User: A tyrosine on a helix, facing a neighboring strand's glutamate, marks the site on my target, a DUF1795 domain-containing protein from Streptococcus.

The target sequence is: MMIKKFPSEAFPMFPSVKLEAEEDWLDWNLPGSILSLKKPKENAFTPNFLINIRTVAHNYDYDVYTAELKDYTEKLEGIKHLTNELQEVNGYQWKVEEYAYIDELSGPLAQFLAATFVESGNVKFMINFTGTVSLKEQAQNKDYLEIQNMFRSVKINA

The starting minibinder is: MKELTWKEVYEFAKEILGYSGDVEKFLKGVKEVKEEYRKKGIKLTKLAAVLIAVAIEKAEKEAR

Modelled complex:
């Protein structure tokens, strides 16, 4: 007879993530995201920044991630891809994507995506960040820069 | 997924962001923005640099 539990030797912990945000980025209770931030605006799109951590198969890599992203984005109206590159931030290699599209309700939006992989025990995780701003609201360019500052401040403990 | 060429980025800036300058001014502005931030220790992504360059150009037009 054996006790089975979580955490386990095979799955000892989730990675932890922390970052620095300006005080007007507020916590947002969004199911399916482990850390969700929004910057409320009056009569305008609400910029947001979502951090997700999920387990992936050991052979799940940047190519698999890119293929899944392609399947998702090709359905977006007016999709324009601006950036697809690798960046090193805090000792991790991140796949960074930037694109714009037309949302039916919100109009033109831009998204910043960054994904990396970490291992803990026998488990591989993908950590991904998704930042969204409106291109209609004087581009919300300050909010977009703040999203990227939050990303660059990221520290991961795996 | 095909990244936009710089000509296509310029057309995107005109159509979606309301950029009013010509392509040569646009590309120069983007380059200058990236360099300015690089001097501050900040490596801007392509879209971040484009957004700032467009905002600067609009501010210059309004100041005339």
């Amino acid at each position: 007879m054996m006790i089975k539990k979580f955490p386990s030797e095979a799955f000892p912990m989730f990675p932890s993530v922390k970052l620095e945000a300006e005080e007007d980025w507020l916590d947002w209770n969004l199911p399916g995201s482990i850390l969700s931030l929004k910057k409320p605006k009056e009569n305008a799109f609400t910029p947001n920044f979502l951090i997700n951590i999920r387990t992936v198969a050991h052979n799940y890599d940047y190519d698999v991630y890119t293929a899944e992203l392609k399947d998702y984005t090709e359905k977006l109206e007016g999709i324009k891809h601006l950036t697809n590159e690798l960046q090193e931030v805090n000792g991790y290699q991140w796949k960074v994507e930037e694109y714009a599209y037309i949302d039916e309700l919100s109009g033109p939006l831009a998204q910043f995506l960054a994904a990396t992989f970490v291992e803990s025990g026998n488990v591989k995780f993908m950590i991904n960040f998704t930042g969204t701003v409106s291109l209609k609201e004087q581009a919300q360019n300050k909010d977009y820069l703040e999203i990227q500052n939050m990303f660059r401040s990221v520290k991961i403990n795996a | 997924m095909k990244e936009l060429t710089w000509k296509e980025v310029y057309e995107f800036a005109k159509e979606i962001l309301g950029y009013s300058g010509d392509v040569e001014k646009f590309l120069k502005g983007v380059k200058e923005v990236k360099e300015e931030y690089r001097k501050k220790g900040i490596k801007l992504t392509k879209l971040a640099a484009v957004l700032i360059a467009v905002a600067i150009e609009k501010a210059e037009k309004e100041a005339r």

How do they meet?

Advisor: The structures and outcomes here are all computed, so better and worse refer to predictions, never to measured affinity. Residues numbered up to 64 are the binder's, and all higher ones are the target's. The binder's opening loop runs along the target strand carrying His81 and Leu82, its first helix covers Leu135, and its third helix lies against Tyr144, beginning beside Glu98. Each trial is compared with the parent, the best design so far.

User: Is F12D/I16L enhancing, neutral or detrimental for affinity?

Advisor: Strongly detrimental, by prediction. In the parent's first helix, Phe12 rests against the target's Leu82, Ala100 and Leu135, and Ile16 against Pro108 and Leu135. The variant cannot be placed reliably, so its contacts are unknown. Burying aspartate in this nonpolar patch is a plausible cause, though the mutations are not separated.

Advisor: That reading would be incomplete for the full variant, F12D/I16L/A55N, which is what the prediction describes: it also puts asparagine in place of Ala55, a third-helix residue grazing the target's Gln138 and Asn141.

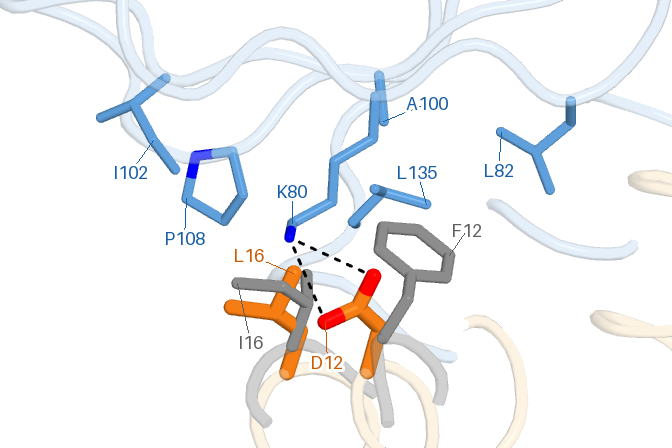
F12D and I16L near the target's Leu82, Ala100, Pro108 and Leu135, with old side chains gray, new ones orange and target residues blue. Here and below, any dashes link polar atoms that lie close in one sampled model; the text follows the consensus of the predictions, so the two can differ.

User: Would ordering M1Q/L4W/T45F give me a better binder?

Advisor: No, a much worse one is predicted. Loop residue Thr45 hydrogen-bonds to the target's Glu98 and Gln148. Phenylalanine reaches further, to Val96, Phe112 and Phe151, but cannot make those bonds. In the opening loop, Gln1 loses methionine's contact with Leu69, while Trp4 keeps its backbone bond to His81. Any of these changes could be responsible.

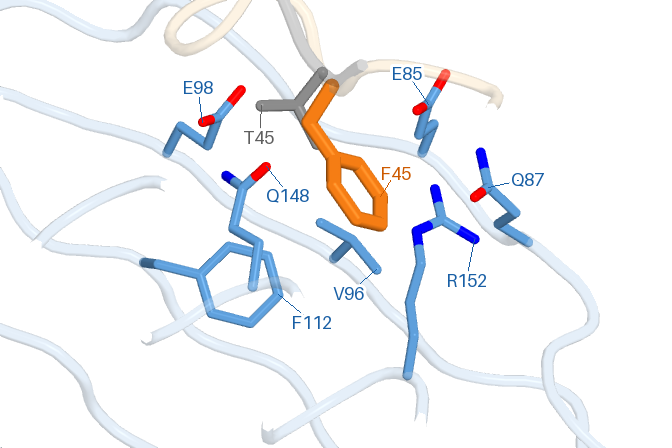
T45F with the target's Val96, Glu98, Phe112 and Gln148.

User: Is F12M bad news for binding?

Advisor: Yes, the prediction is worse. Methionine keeps the target's Leu82 and picks up Lys80, but leaves Ala100 and Leu135. A broad, rigid ring seems to span this patch better than a flexible chain.

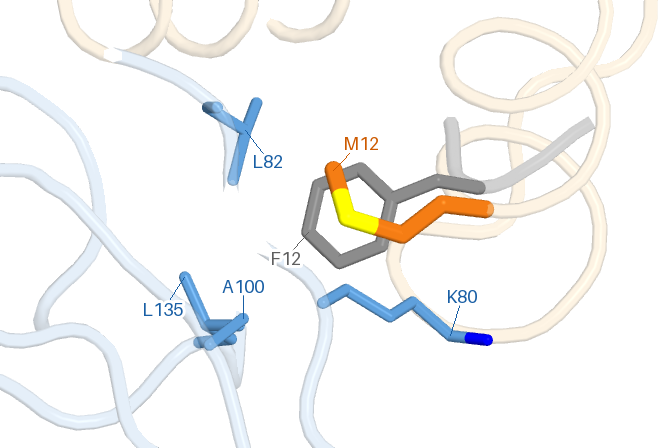
F12M with the target's Lys80, Leu82, Ala100 and Leu135.

User: How would you classify A55D?

Advisor: As enhancing predicted affinity. Ala55, on the third helix, hardly reaches the target's Gln138 and Asn141, whereas aspartate hydrogen-bonds to both. Their amide groups are natural donors to a carboxylate, which probably explains the gain. This design becomes the parent.

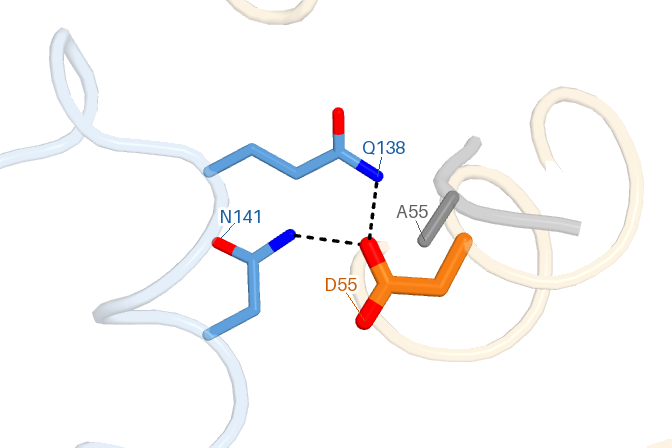
A55D with the target's Gln138 and Asn141.

User: Would K46R/A48E/D55A be a better binder to order?

Advisor: No, it is expected to bind far worse. On the third helix, Glu48 gains a salt bridge to the target's Arg152, but Ala55 gives up the bonds to Gln138 and Asn141. Arg46 loses lysine's hydrogen bond to the Leu82 backbone, and the backbones of binder residues 46 and 47 stop bonding to Glu98. Together, the losses apparently outweigh the bridge.

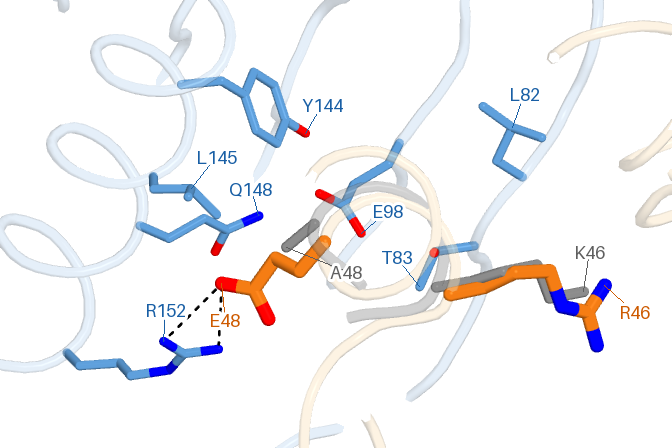
A48E and K46R with the target's Leu82, Glu98, Gln148 and Arg152.

User: Does I16L/L47P/L51V spell trouble?

Advisor: Yes, predicted binding falls sharply, and no dependable complex emerges. The parent's Leu47 touches the target's Leu82 and Tyr144 and bonds to Glu98 through its backbone. Proline lacks the amide hydrogen for that bond. Valine shortens Leu51, which lies against Asn141 and Tyr144, and I16L reshapes the contact with Pro108 and Leu135. Proline is a suspect, but is not tested alone.

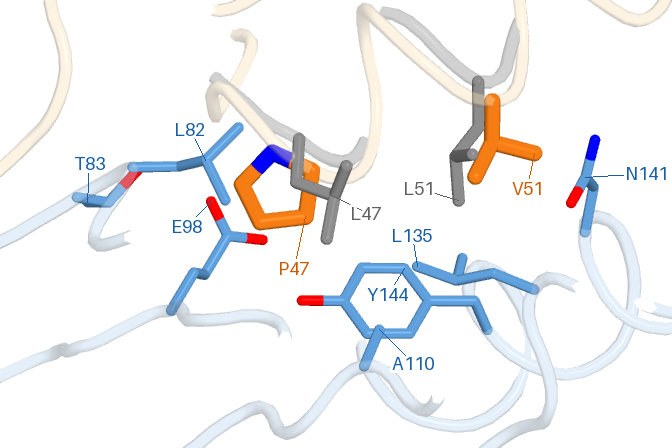
L47P and L51V laid onto the parent's pose, with the target's Glu98, Asn141 and Tyr144.

User: Is I52A enhancing, neutral or detrimental?

Advisor: Neutral in the prediction, so the parent stays. Trimming this third-helix isoleucine nearly removes its contact with the target's Leu145, while the binder's Leu51 picks up Leu135. Either the lost contact matters little or the new one compensates.

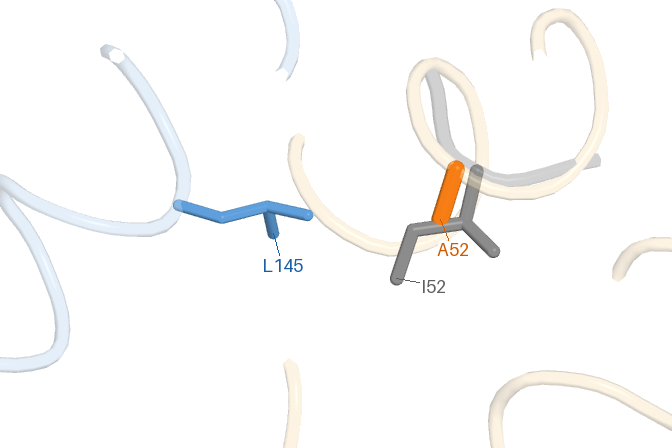
I52A with the target's Leu145.

User: Would ordering K46G get me something better?

Advisor: No, a far weaker binder is predicted. Glycine keeps the backbone bond to the target's Glu98, but loses lysine's contact with Leu82 and its hydrogen bond to that residue's backbone. The long side chain probably ties the third helix to the strand, and glycine may also loosen the helix.

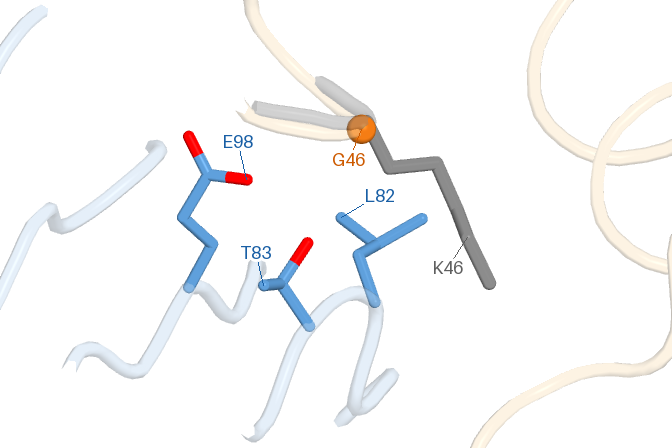
K46G with the target's Leu82, Thr83 and Glu98.

User: Is E3V/V23F/A48E bad news?

Advisor: No, it is good news for predicted binding. Ala48 touches only the target's Tyr144, while glutamate adds Leu145, Gln148 and a salt bridge to Arg152. In the opening loop, Val3 stays against Leu82 and Asn84 but loses the bond to the Asn84 backbone. Position 23, on the second helix, has no lasting target contact either way. The bridge is an attractive explanation, though no mutation is isolated. All three carry forward in the new parent.

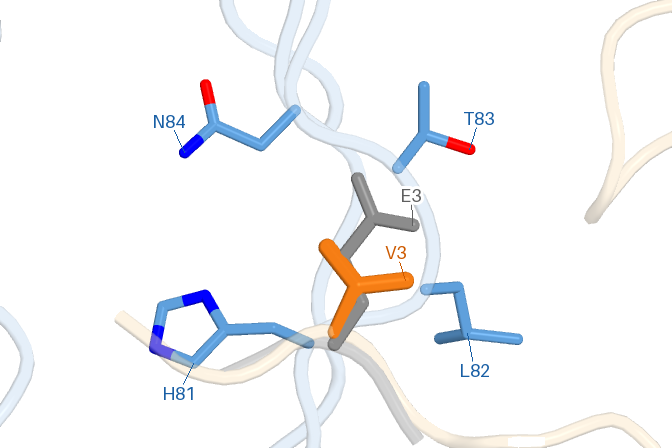
E3V with the target's Leu82, Thr83 and Asn84.

User: Which class does M1G/K2R/I52V fall into?

Advisor: Neutral, as computed. Glycine gives up most of Met1's contact with the target's Lys70, His81 and Glu97, and Arg2 only brushes His81, as lysine does. Val52 still meets Leu145. The tip of the chain seems to contribute little, and the parent is kept.

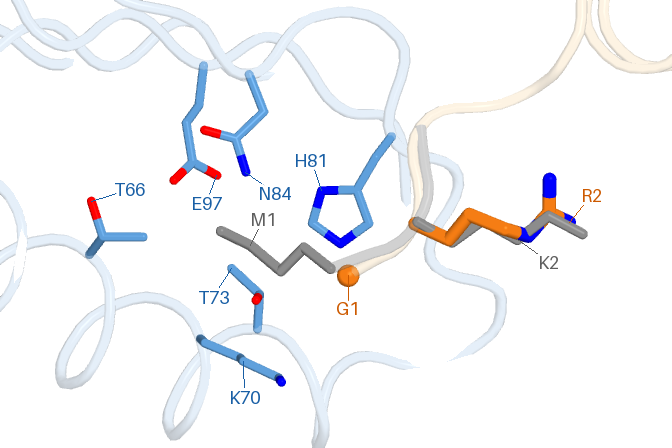
M1G and K2R with the target's Lys70, His81 and Glu97.

User: Should I order L51H/I52A/K58N for better binding?

Advisor: No, the prediction is much worse. Along the third helix, His51 stays against the target's Tyr144 and adds a hydrogen bond to Asn141, Ala52 leaves Leu145, and Asn58 bonds to Gln138 with less contact than lysine. Since I52A alone is neutral in the earlier parent, suspicion falls on the other two. Histidine's new bond may not repay burying a polar ring.

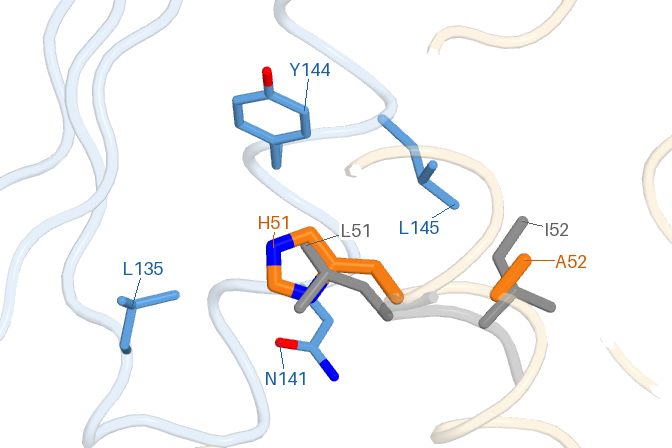
L51H and I52A with the target's Asn141, Tyr144 and Leu145.

User: Is K43W bad news for the interface?

Advisor: Neither good nor bad is the prediction, so the parent stands. Lysine and tryptophan alike only skim the target's Arg152 from this loop position, so the large ring apparently finds nothing to settle against.

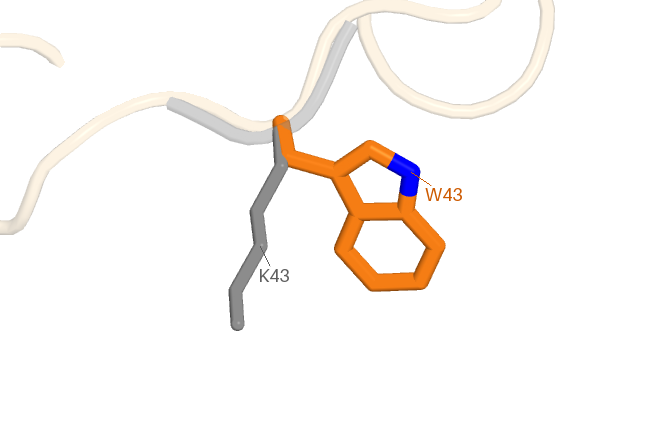
K43W, with no target residue close enough to be drawn.

User: Does M1S/K2R/I42V enhance affinity, harm it or leave it alone?

Advisor: Predicted affinity is about level, and the parent is unchanged. Ser1 keeps only the target's His81, Arg2 remains marginal, and loop residue Val42 sits closer against Arg152 than isoleucine does. These look like adjustments at the rim.

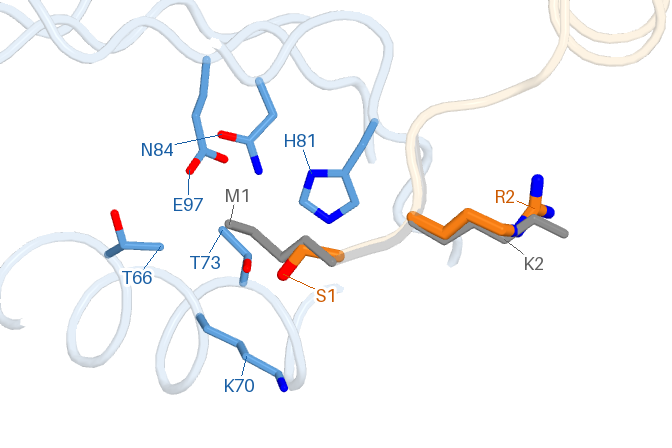
M1S and K2R with the target's Lys70, His81 and Glu97.

User: Would F12Y/E48D/L51K be a better order?

Advisor: No, it is predicted to be far worse, with no trustworthy placement to inspect. Judging from the parent, tyrosine brings a hydroxyl toward the target's Leu82, Ala100 and Leu135, aspartate shortens the reach to Arg152, and lysine puts a charge beside Tyr144. Each could hurt.

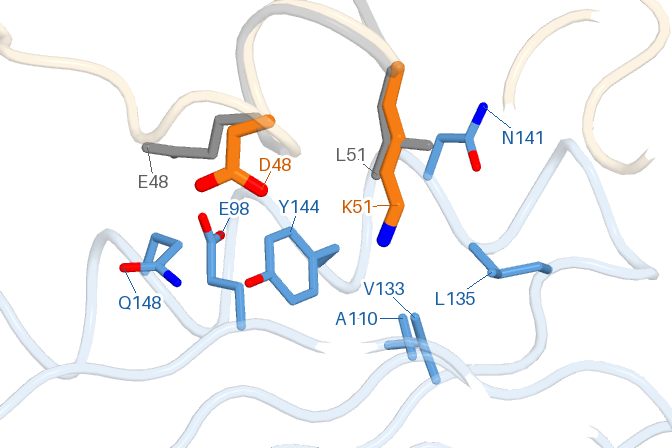
E48D and L51K laid onto the parent's pose, with the target's Leu135, Tyr144 and Gln148.

User: Is I16A/L17I/E48D bad news?

Advisor: Yes, modelled binding is weaker. Asp48 keeps the target's Tyr144, Leu145 and Gln148 but loses the Arg152 salt bridge, presumably because it is too short. On the first helix, Ala16 leaves Pro108 and hardly reaches Leu135, which Ile17 still covers. Either loss could account for the decline.

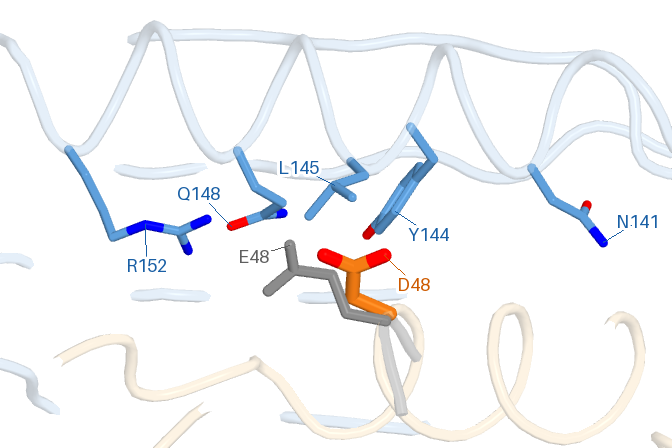
E48D with the target's Tyr144, Leu145, Gln148 and Arg152.

User: How does L4W classify on its own?

Advisor: Strongly detrimental to predicted affinity. Like leucine, tryptophan lies against the target's Lys80 and keeps the backbone-to-backbone bond with His81, so the contacts do not explain the drop. It does suggest that L4W contributes to the poor showing of M1Q/L4W/T45F.

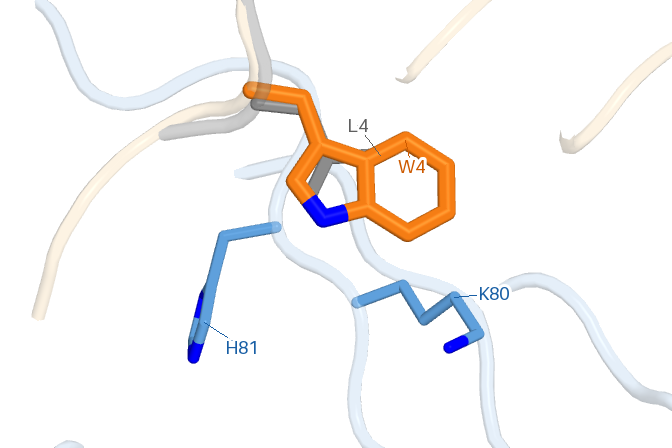
L4W with the target's Lys80 and His81.

User: Would ordering L17M/Y37E/K46Q improve on the parent?

Advisor: No, a worse binder is expected. Met17 still touches the target's Leu135, and Glu37, on the second helix, loses tyrosine's faint contact with Leu145. Gln46 preserves the bond to the Leu82 backbone, yet binder residues 46 and 47 both lose their backbone bonds to Glu98. The same loss accompanies arginine at 46, hinting that lysine seats the helix best, though neither substitution is tested alone.

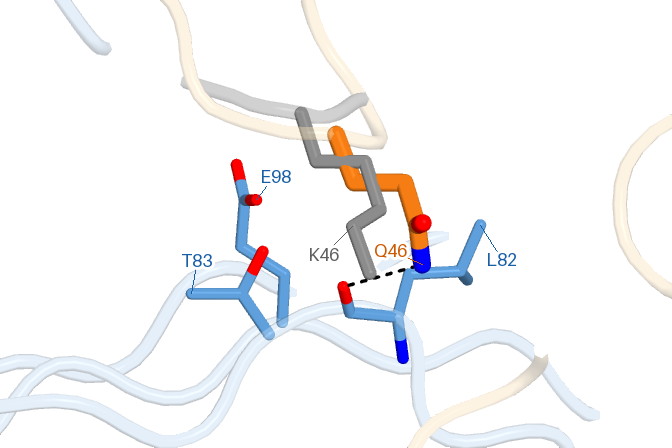
K46Q with the target's Leu82, Thr83 and Glu98.

User: Is K2N/E48L/L51Q bad news for binding?

Advisor: Yes, very bad news in the prediction. Leu48 retains glutamate's nonpolar contacts but cannot form a salt bridge with the target's Arg152. Gln51 leaves Tyr144, touching Leu135 and Asn141 instead, while Asn2 stays peripheral. The changes on the third helix are the likelier causes, and a new salt bridge from the binder's Lys43 to Glu85 does not make up the difference.

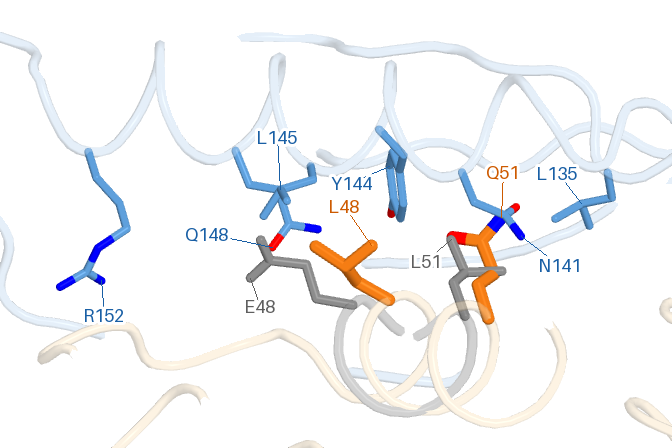
E48L and L51Q with the target's Asn141, Tyr144 and Arg152.

User: Which design comes out best overall?

Advisor: The one carrying E3V/V23F/A48E/A55D, which has a confidently modelled interface and is predicted to bind better than the start.

Its sequence is: MKVLTWKEVYEFAKEILGYSGDFEKFLKGVKEVKEEYRKKGIKLTKLEAVLIAVDIEKAEKEAR

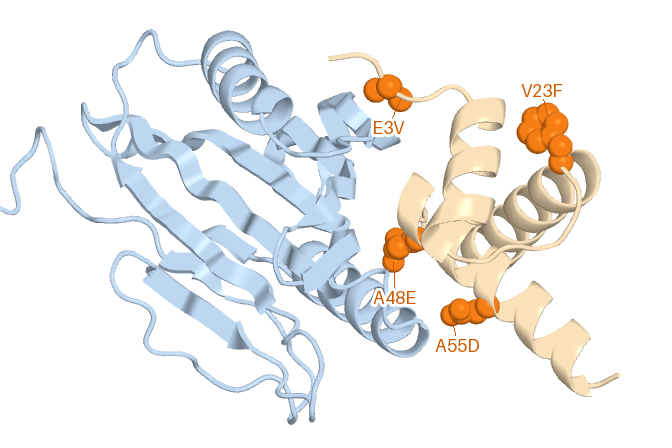
The final complex, with the target pale blue, the binder pale orange and side chains that differ from the start as orange spheres.

User: What does this target want from a binder?

Advisor: The predictions favor nonpolar cover for the target's Leu82, Ala100, Pro108 and Leu135, from phenylalanine at binder position 12 supported by Ile16 and Leu17. They favor leucine at 4 along the strand, and lysine at 46 reaching the Leu82 backbone. Thr45 and the backbones of 46 and 47 supply hydrogen bonds to Glu98, while Leu47 and Leu51 lie against Tyr144.

Acidic side chains suit the neighboring polar groups: aspartate at 55 for Gln138 and Asn141 and, less certainly, glutamate at 48 for Arg152. Binder positions 1, 2, 42, 43 and 52 tolerate the changes seen in the neutral trials.

The clearest things to avoid are tryptophan at 4, methionine at 12 and glycine at 46. From combined mutations only, the predictions also discourage charge at 12, proline at 47, polar residues at 51, and aspartate or leucine at 48.